A nanobody against N-acetylmuramoyl-L-alanine amidase

The nanobody covers a patch of N-acetylmuramoyl-L-alanine amidase made of beta strands and neighboring loops. The strands offer valines, an isoleucine and an arginine, while the loops add prolines, a leucine and glutamates. All structures here are predicted, and every statement about binding is computed from them rather than measured.

Target sequence: MSNPSRYAVTLPGVPGTHAPPEVVIVHATGEMTANGPVYADPPGTFRVEIAGETARPLAEPSGPGQHTCLHAVPLP

Starting nanobody: QLQLVESGGGLVQAGGSLRLSCTASGSITEGGWFRQGPGKEREFVAYIDLSDGSTYYADSVKGRFTISRDNAKNTLYLQMNSLKSEDTAVYYCAAVAEDSPYILVWGKGTRVTVSS

Folding the sequences together gives this model.
């Protein structure tokens, strides 16, 4: 009962806009990696590993050495 | 596009009560309140799923805080009773618009300070 079912994850801002960064709700998938539980948006196209307050998108094939840490807030 | 405006924060003595309001610019399907104390991470306080009326509370506020809504005004309320110094924080409203599912919007926050 300790893992939240959902998180609110703040995406990176879009360059050249004045809008606040988008915040996406992701749900527990039941999958686990060495870095922690995996969460995904309902379409399943945005997938993250969550540890503490940090969401890390699952590795992108085109971005070696790129590291993205996103803020995650648990939701009920 | 959804905008949230919090109000009702302020200074209050321990043991006192305060009611926060959050008015949304359009229809919402769920929403609630989070808070961030000095030097702390933002934490869940209270949440409501408007589709079935389910309410959720952090253990630290159960029995003291009540989330509610106004049917016609797109407004959420947080009634905070028996306030303690550890309730001091900036309180943020958060909600999901009916026309933008899966997207959570945060308000700017309203400060609550509980003094002895």
């Amino acid at each position: 009962m300790s893992n939240p079912s959902r998180y609110a994850v703040t995406l990176p801002g879009v360059p050249g806009t004045h809008a606040p960064p988008e915040v996406v709700i992701v749900h527990a998938t039941g999958e686990m990696t060495a870095n922690g539980p995996v969460y995904a948006d309902p379409p399943g196209t945005f997938r993250v590993e969550i540890a503490g307050e940090t969401a890390r998108p699952l590795a992108e094939p085109s971005g070696p050495g790129q590291h993205t840490c996103l803020h995650a807030v648990p939701l009920p | 596009q959804l905008q949230l405006v919090e109000s009702g924060g302020g200074l209050v003595q321990a043991g006192g009560s305060l009611r926060l309001s959050c008015t949304a610019s359009g229809s919402i399907t769920e929403g609630g309140w989070f808070r961030q104390g000095p030097g702390k991470e933002r934490e869940f306080v209270a949440y409501i799923d408007l589709s079935d009326g389910s309410t959720y509370y952090a253990d630290s506020v159960k029995g003291r805080f009540t989330i509610s809504r106004d049917n016609a005004k797109n407004t959420l309320y947080l009634q905070m009773n028996s306030l303690k110094s550890e309730d001091t924080a900036v309180y943020y409203c958060a909600a999901v618009a009916e026309d933008s599912p899966y997207i959570l919007v945060w308000g700017k926050g309203t400060r609550v300070t509980v003094s002895s």

Residues are numbered sequentially along each chain, not by an antibody scheme. In the binder's third variable loop, CDR3, Tyr102 and Leu104 form backbone hydrogen bonds with target Ile25 and Val23, and Ile103 lies against target Glu22. Binder Phe44, Tyr47 and Tyr56 gather around the target's terminal Pro76. Binder Phe34 and Trp106 meet target Val73, with Phe34 also reaching Leu75. Binder Glu30 forms a salt bridge with target Arg6, while binder Glu41 sits near the like charge of target Glu53. This design is the current lead, and each step modifies the lead as it then stands.

Step 1, Y102F/L104V, gives a much poorer predicted binder. In the lead, Tyr102 rests on target Pro42 and Leu104 on target Val23 and Ile25. With the hydroxyl removed from one and the other shortened, the nanobody has no reliable placement. This step alone cannot apportion the blame.

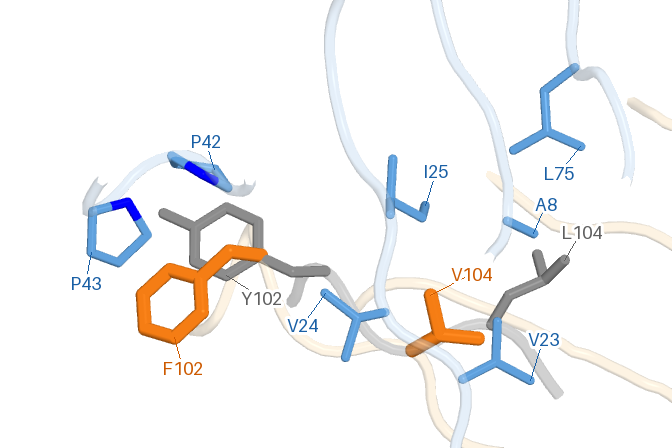
Y102F/L104V is shown with old side chains in gray, new ones in orange and target residues, including Val23, Ile25 and Pro42, in blue. In every panel, a dashed line is a polar contact in that particular model; the text counts only contacts that most of the models share.

In step 2, Y102L is predicted to destabilize the complex greatly. Leucine keeps the backbone groups that bond to target Ile25, yet the binding arrangement becomes uncertain. A branched side chain may be a poor replacement for a flat ring against target Pro42.

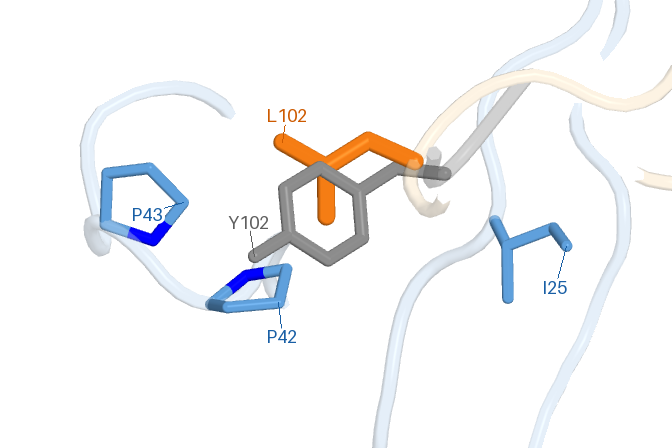
Y102L appears beside target Ile25, Pro42 and Pro43.

Step 3 makes Y47M/Y102M, and the predicted effect is negative. Met47 keeps the contact with target Pro76. Met102 keeps the bond to target Ile25 and touches Pro43 as well as Pro42. These contacts do not explain the loss, and the two substitutions cannot be separated here.

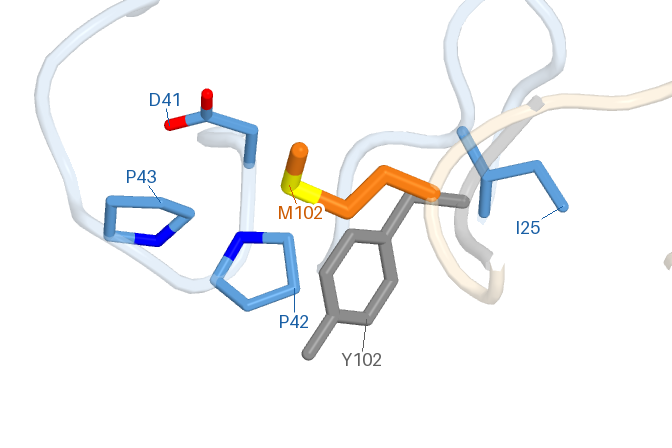
Y102M is drawn with target Ile25, Asp41, Pro42 and Pro43.

With Y102K in step 4, the nanobody is predicted to bind far more weakly. A flexible, charged chain replaces the ring on target Pro42, and no dependable complex emerges. Proline often stacks against aromatic faces, an interaction that lysine cannot offer.

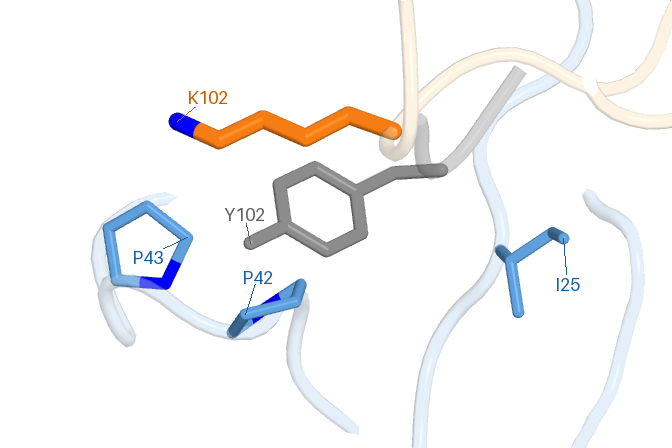
Y102K is seen near target Ile25, Pro42 and Pro43.

Step 5 takes L104V alone, which is expected to hurt badly. Leucine lies across target Val23 and Ile25, whereas the valine variant cannot be placed with confidence. Valine is also hydrophobic but probably too short to cover this patch. It could account for the loss in step 1, leaving the effect of Phe102 unknown.

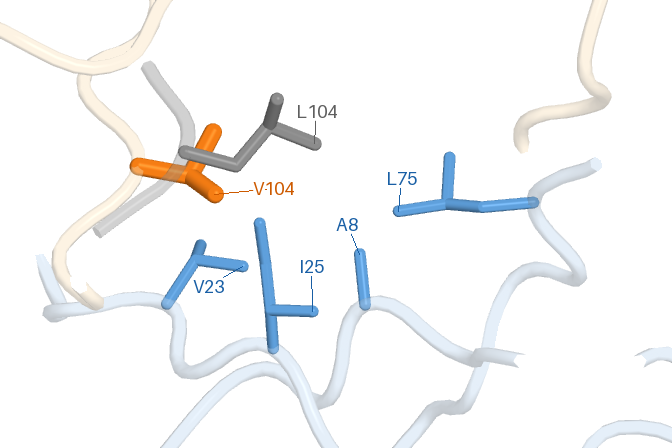
L104V is shown among target Ala8, Val23, Ile25 and Leu75.

Y47A, in step 6, yields a poorer predicted binder. Tyr47, at the start of the binder's CDR2 region, presses against target Pro76, which alanine only grazes. The lost nonpolar contact is the likely cost.

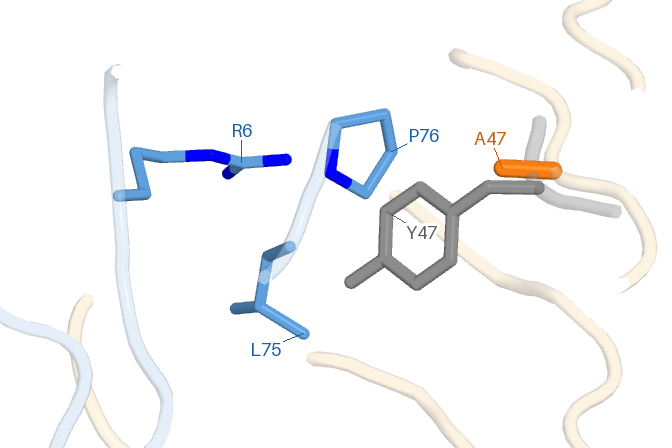
Y47A appears with target Arg6, Leu75 and Pro76.

For Y47P in step 7, the predicted effect is strongly negative. The contact with target Pro76 gives way to an unresolved interface. Proline restricts the backbone and lacks an amide hydrogen, so it may distort the binder strand that carries it.

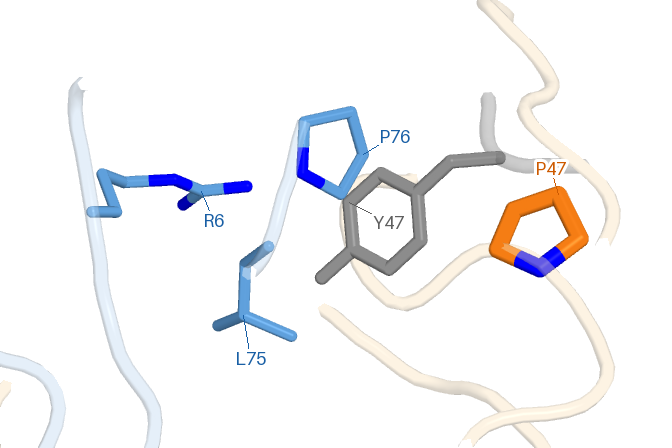
Y47P is drawn beside target Arg6, Leu75 and Pro76.

Step 8 introduces I103V, which is predicted to destabilize the complex. Valine touches target Glu22 just as isoleucine does. The partner is unchanged, so the loss may come from the smaller side chain burying less surface.

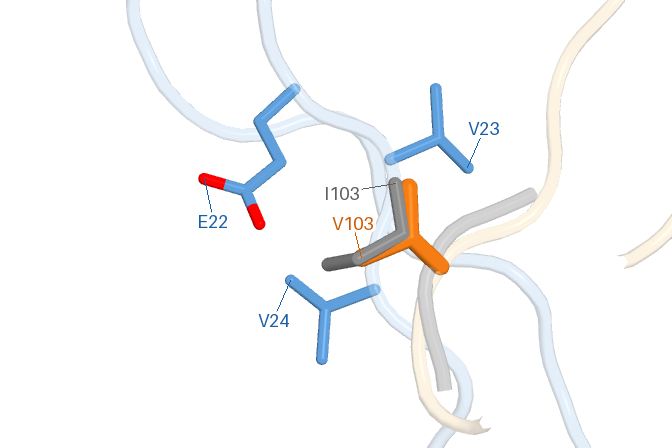
I103V is shown along target Glu22, Val23 and Val24.

Step 9 introduces I103Y, and the variant is predicted to bind more tightly. Tyrosine retains the contact with target Glu22 and extends to Val24. Side chains alternate along a strand, so these two lie on the same side, where a large ring can plausibly cover both. This variant becomes the current lead.

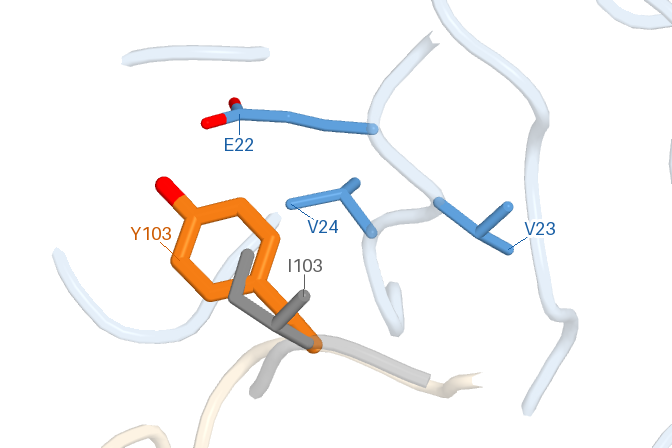
I103Y is shown along target Glu22, Val23 and Val24.

In step 10, Y47M/Y102H gives a better predicted binder. Met47 takes over the contact with target Pro76. Tyr102 touches target Pro42 and Pro43 in the lead, while His102 touches only Pro42 of the pair and keeps the backbone bond to Ile25. Histidine preserves a flat ring in smaller form, but this step cannot credit either substitution alone. Both join Tyr103 in the current lead.

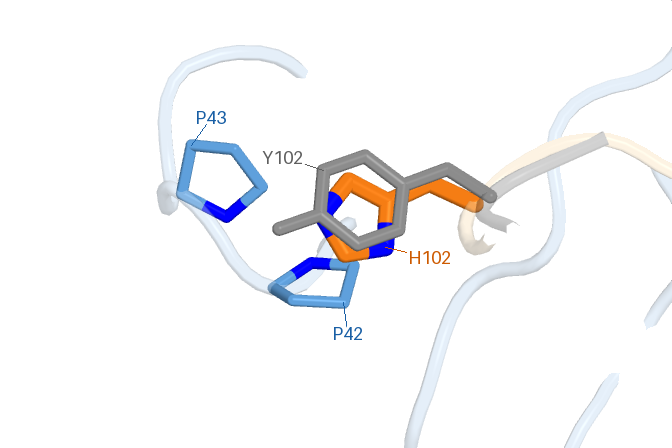
Y102H appears next to target Pro42 and Pro43.

Step 11, H102Y/Y103V, is expected to hurt severely. The lead's rings lie on target Pro42, Glu22 and Val24, but the variant has no trustworthy position on the target. Shrinking residue 103 probably contributes, in line with step 8.

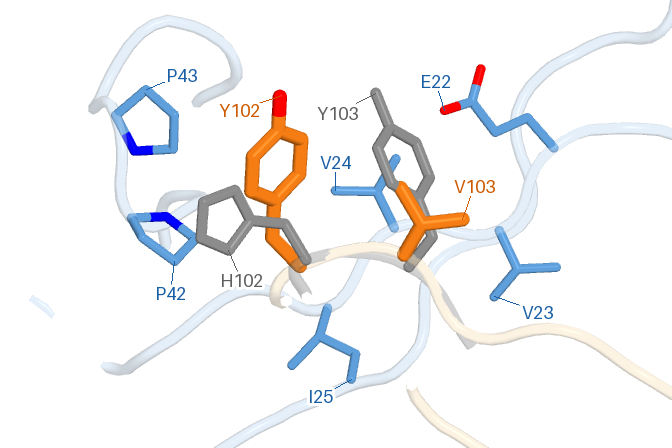
H102Y/Y103V is drawn with target Glu22 through Ile25, Pro42 and Pro43.

With H102Y alone in step 12, the nanobody is predicted to bind more weakly. Tyrosine keeps the bond to target Ile25 and adds Pro43 to the Pro42 contact, so touching more residues need not mean fitting better. This comparison isolates an advantage for histidine in the current lead. The loss is milder than in step 11, suggesting that Y103V adds harm there.

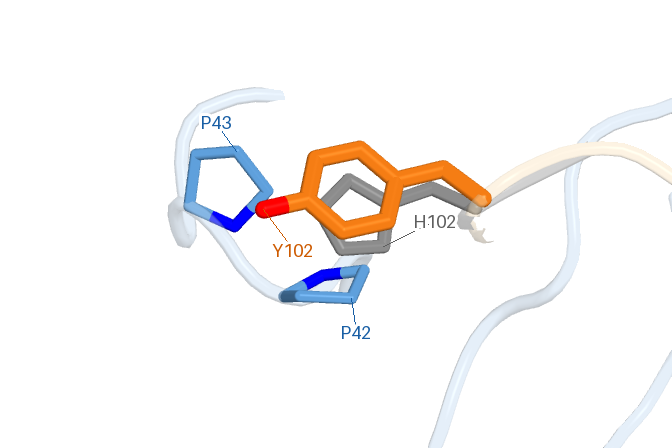
H102Y appears next to target Pro42 and Pro43.

Step 13 makes E30Q, with a large negative predicted effect. Glu30, in the binder's CDR1, pairs with target Arg6. Glutamine has nearly the same shape but no charge, and the variant finds no convincing placement, which suggests that the charge matters.

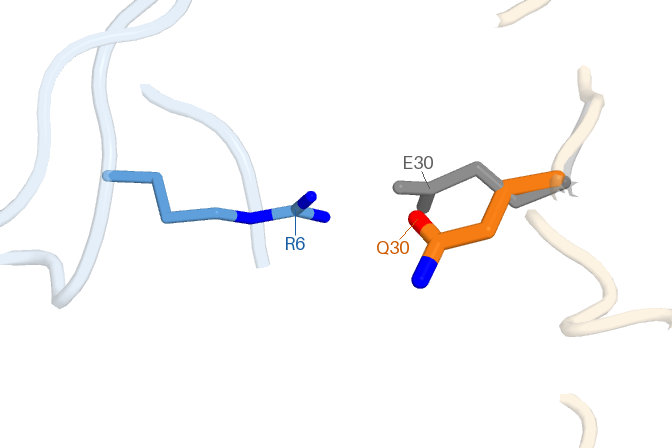
E30Q is shown near target Arg6, with the variant overlaid on the lead's pose.

E30R/M47I, in step 14, produces a far poorer predicted binder. Arginine would face the like charge of target Arg6, and isoleucine would present a stiffer, branched shape to target Pro76, though the model is too uncertain to assign contacts. Losing the salt bridge is a plausible cause, but the share of M47I is unknown.

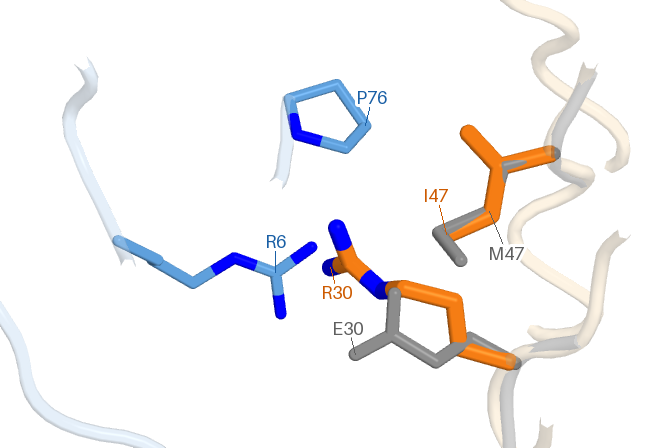
E30R/M47I is superimposed on the lead's pose, with target Arg6 and Pro76.

In step 15, E30D is predicted to destabilize the complex sharply. Aspartate keeps the negative charge, yet no reliable pairing with target Arg6 is modelled. It is one methylene shorter than glutamate, so the salt bridge appears to need reach as well as charge.

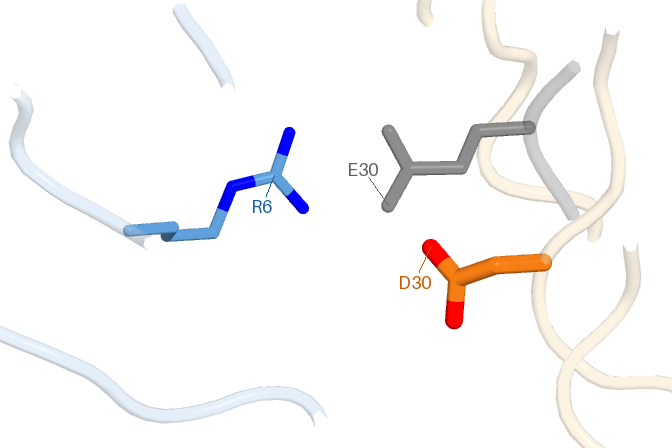
E30D is drawn with target Arg6.

Step 16 brings H102P, and the variant is predicted to bind much more weakly. His102 contacts target Pro42 and bonds to the Ile25 backbone, whereas the proline variant has no clear binding mode. Losing both the aromatic ring and the amide hydrogen likely disrupts pairing with the target strand.

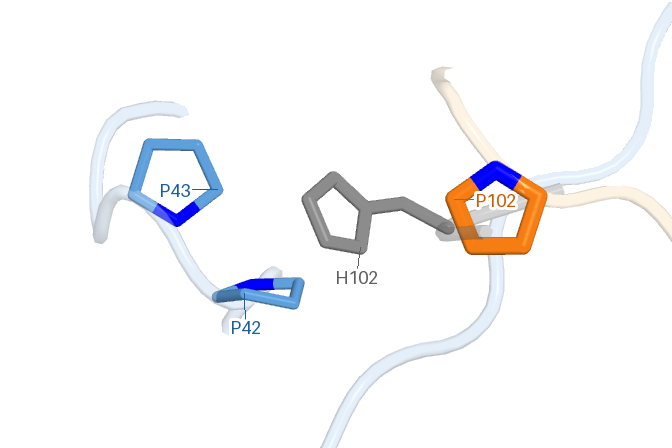
H102P is seen beside target Pro42 and Pro43.

L104D, in step 17, is expected to hurt greatly. A short, charged side chain replaces the leucine on target Val23 and Ile25, and the interface is no longer well defined. Burying a carboxylate against hydrocarbon is probably too costly.

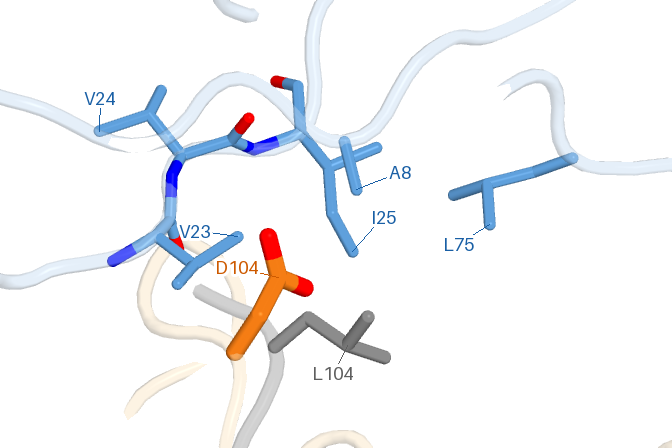
L104D is overlaid on the lead's pose, among target Ala8, Val23, Val24, Ile25 and Leu75.

The best design is the lead from step 10, carrying Y47M/Y102H/I103Y. It is a far better predicted binder than the starting nanobody, although confidence in its modelled interface is only moderate.

Final nanobody: QLQLVESGGGLVQAGGSLRLSCTASGSITEGGWFRQGPGKEREFVAMIDLSDGSTYYADSVKGRFTISRDNAKNTLYLQMNSLKSEDTAVYYCAAVAEDSPHYLVWGKGTRVTVSS

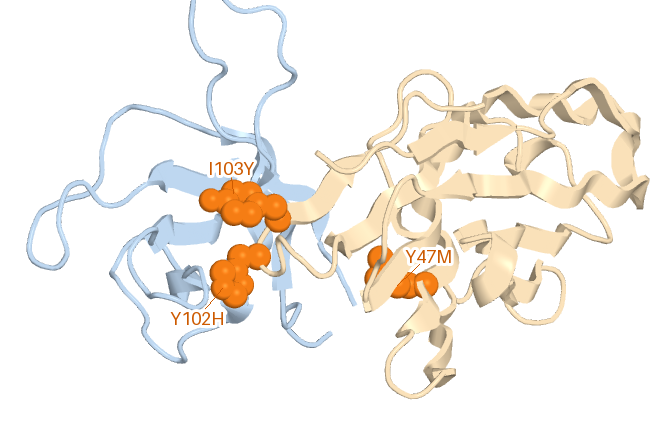
The whole final complex shows the target in pale blue and the binder in pale orange, with side chains that differ from the start as orange spheres.

The predictions favor a binder whose CDR3 pairs backbone to backbone with target Val23 and Ile25. Along that stretch they prefer a flat ring at binder position 102 against target Pro42, with histidine ahead of tyrosine, a large ring at 103 spanning target Glu22 and Val24, and leucine at 104 over the hydrophobic strand. Binder position 30 calls for glutamate, apparently for both its charge and its reach toward target Arg6. Position 47 suits a sizeable, largely nonpolar side chain, methionine or tyrosine, against target Pro76. Binder Phe34, Phe44 and Trp106 also cover the target's C-terminal stretch, though no step tests them.

The predictions argue against proline at binder positions 47 and 102, leucine or lysine at 102, aspartate at 104, and loss of the negative charge at 30. They also discourage trimming side chains at 30, 47, 103 and 104, where even a substitution as conservative as E30D or L104V can carry a large predicted cost.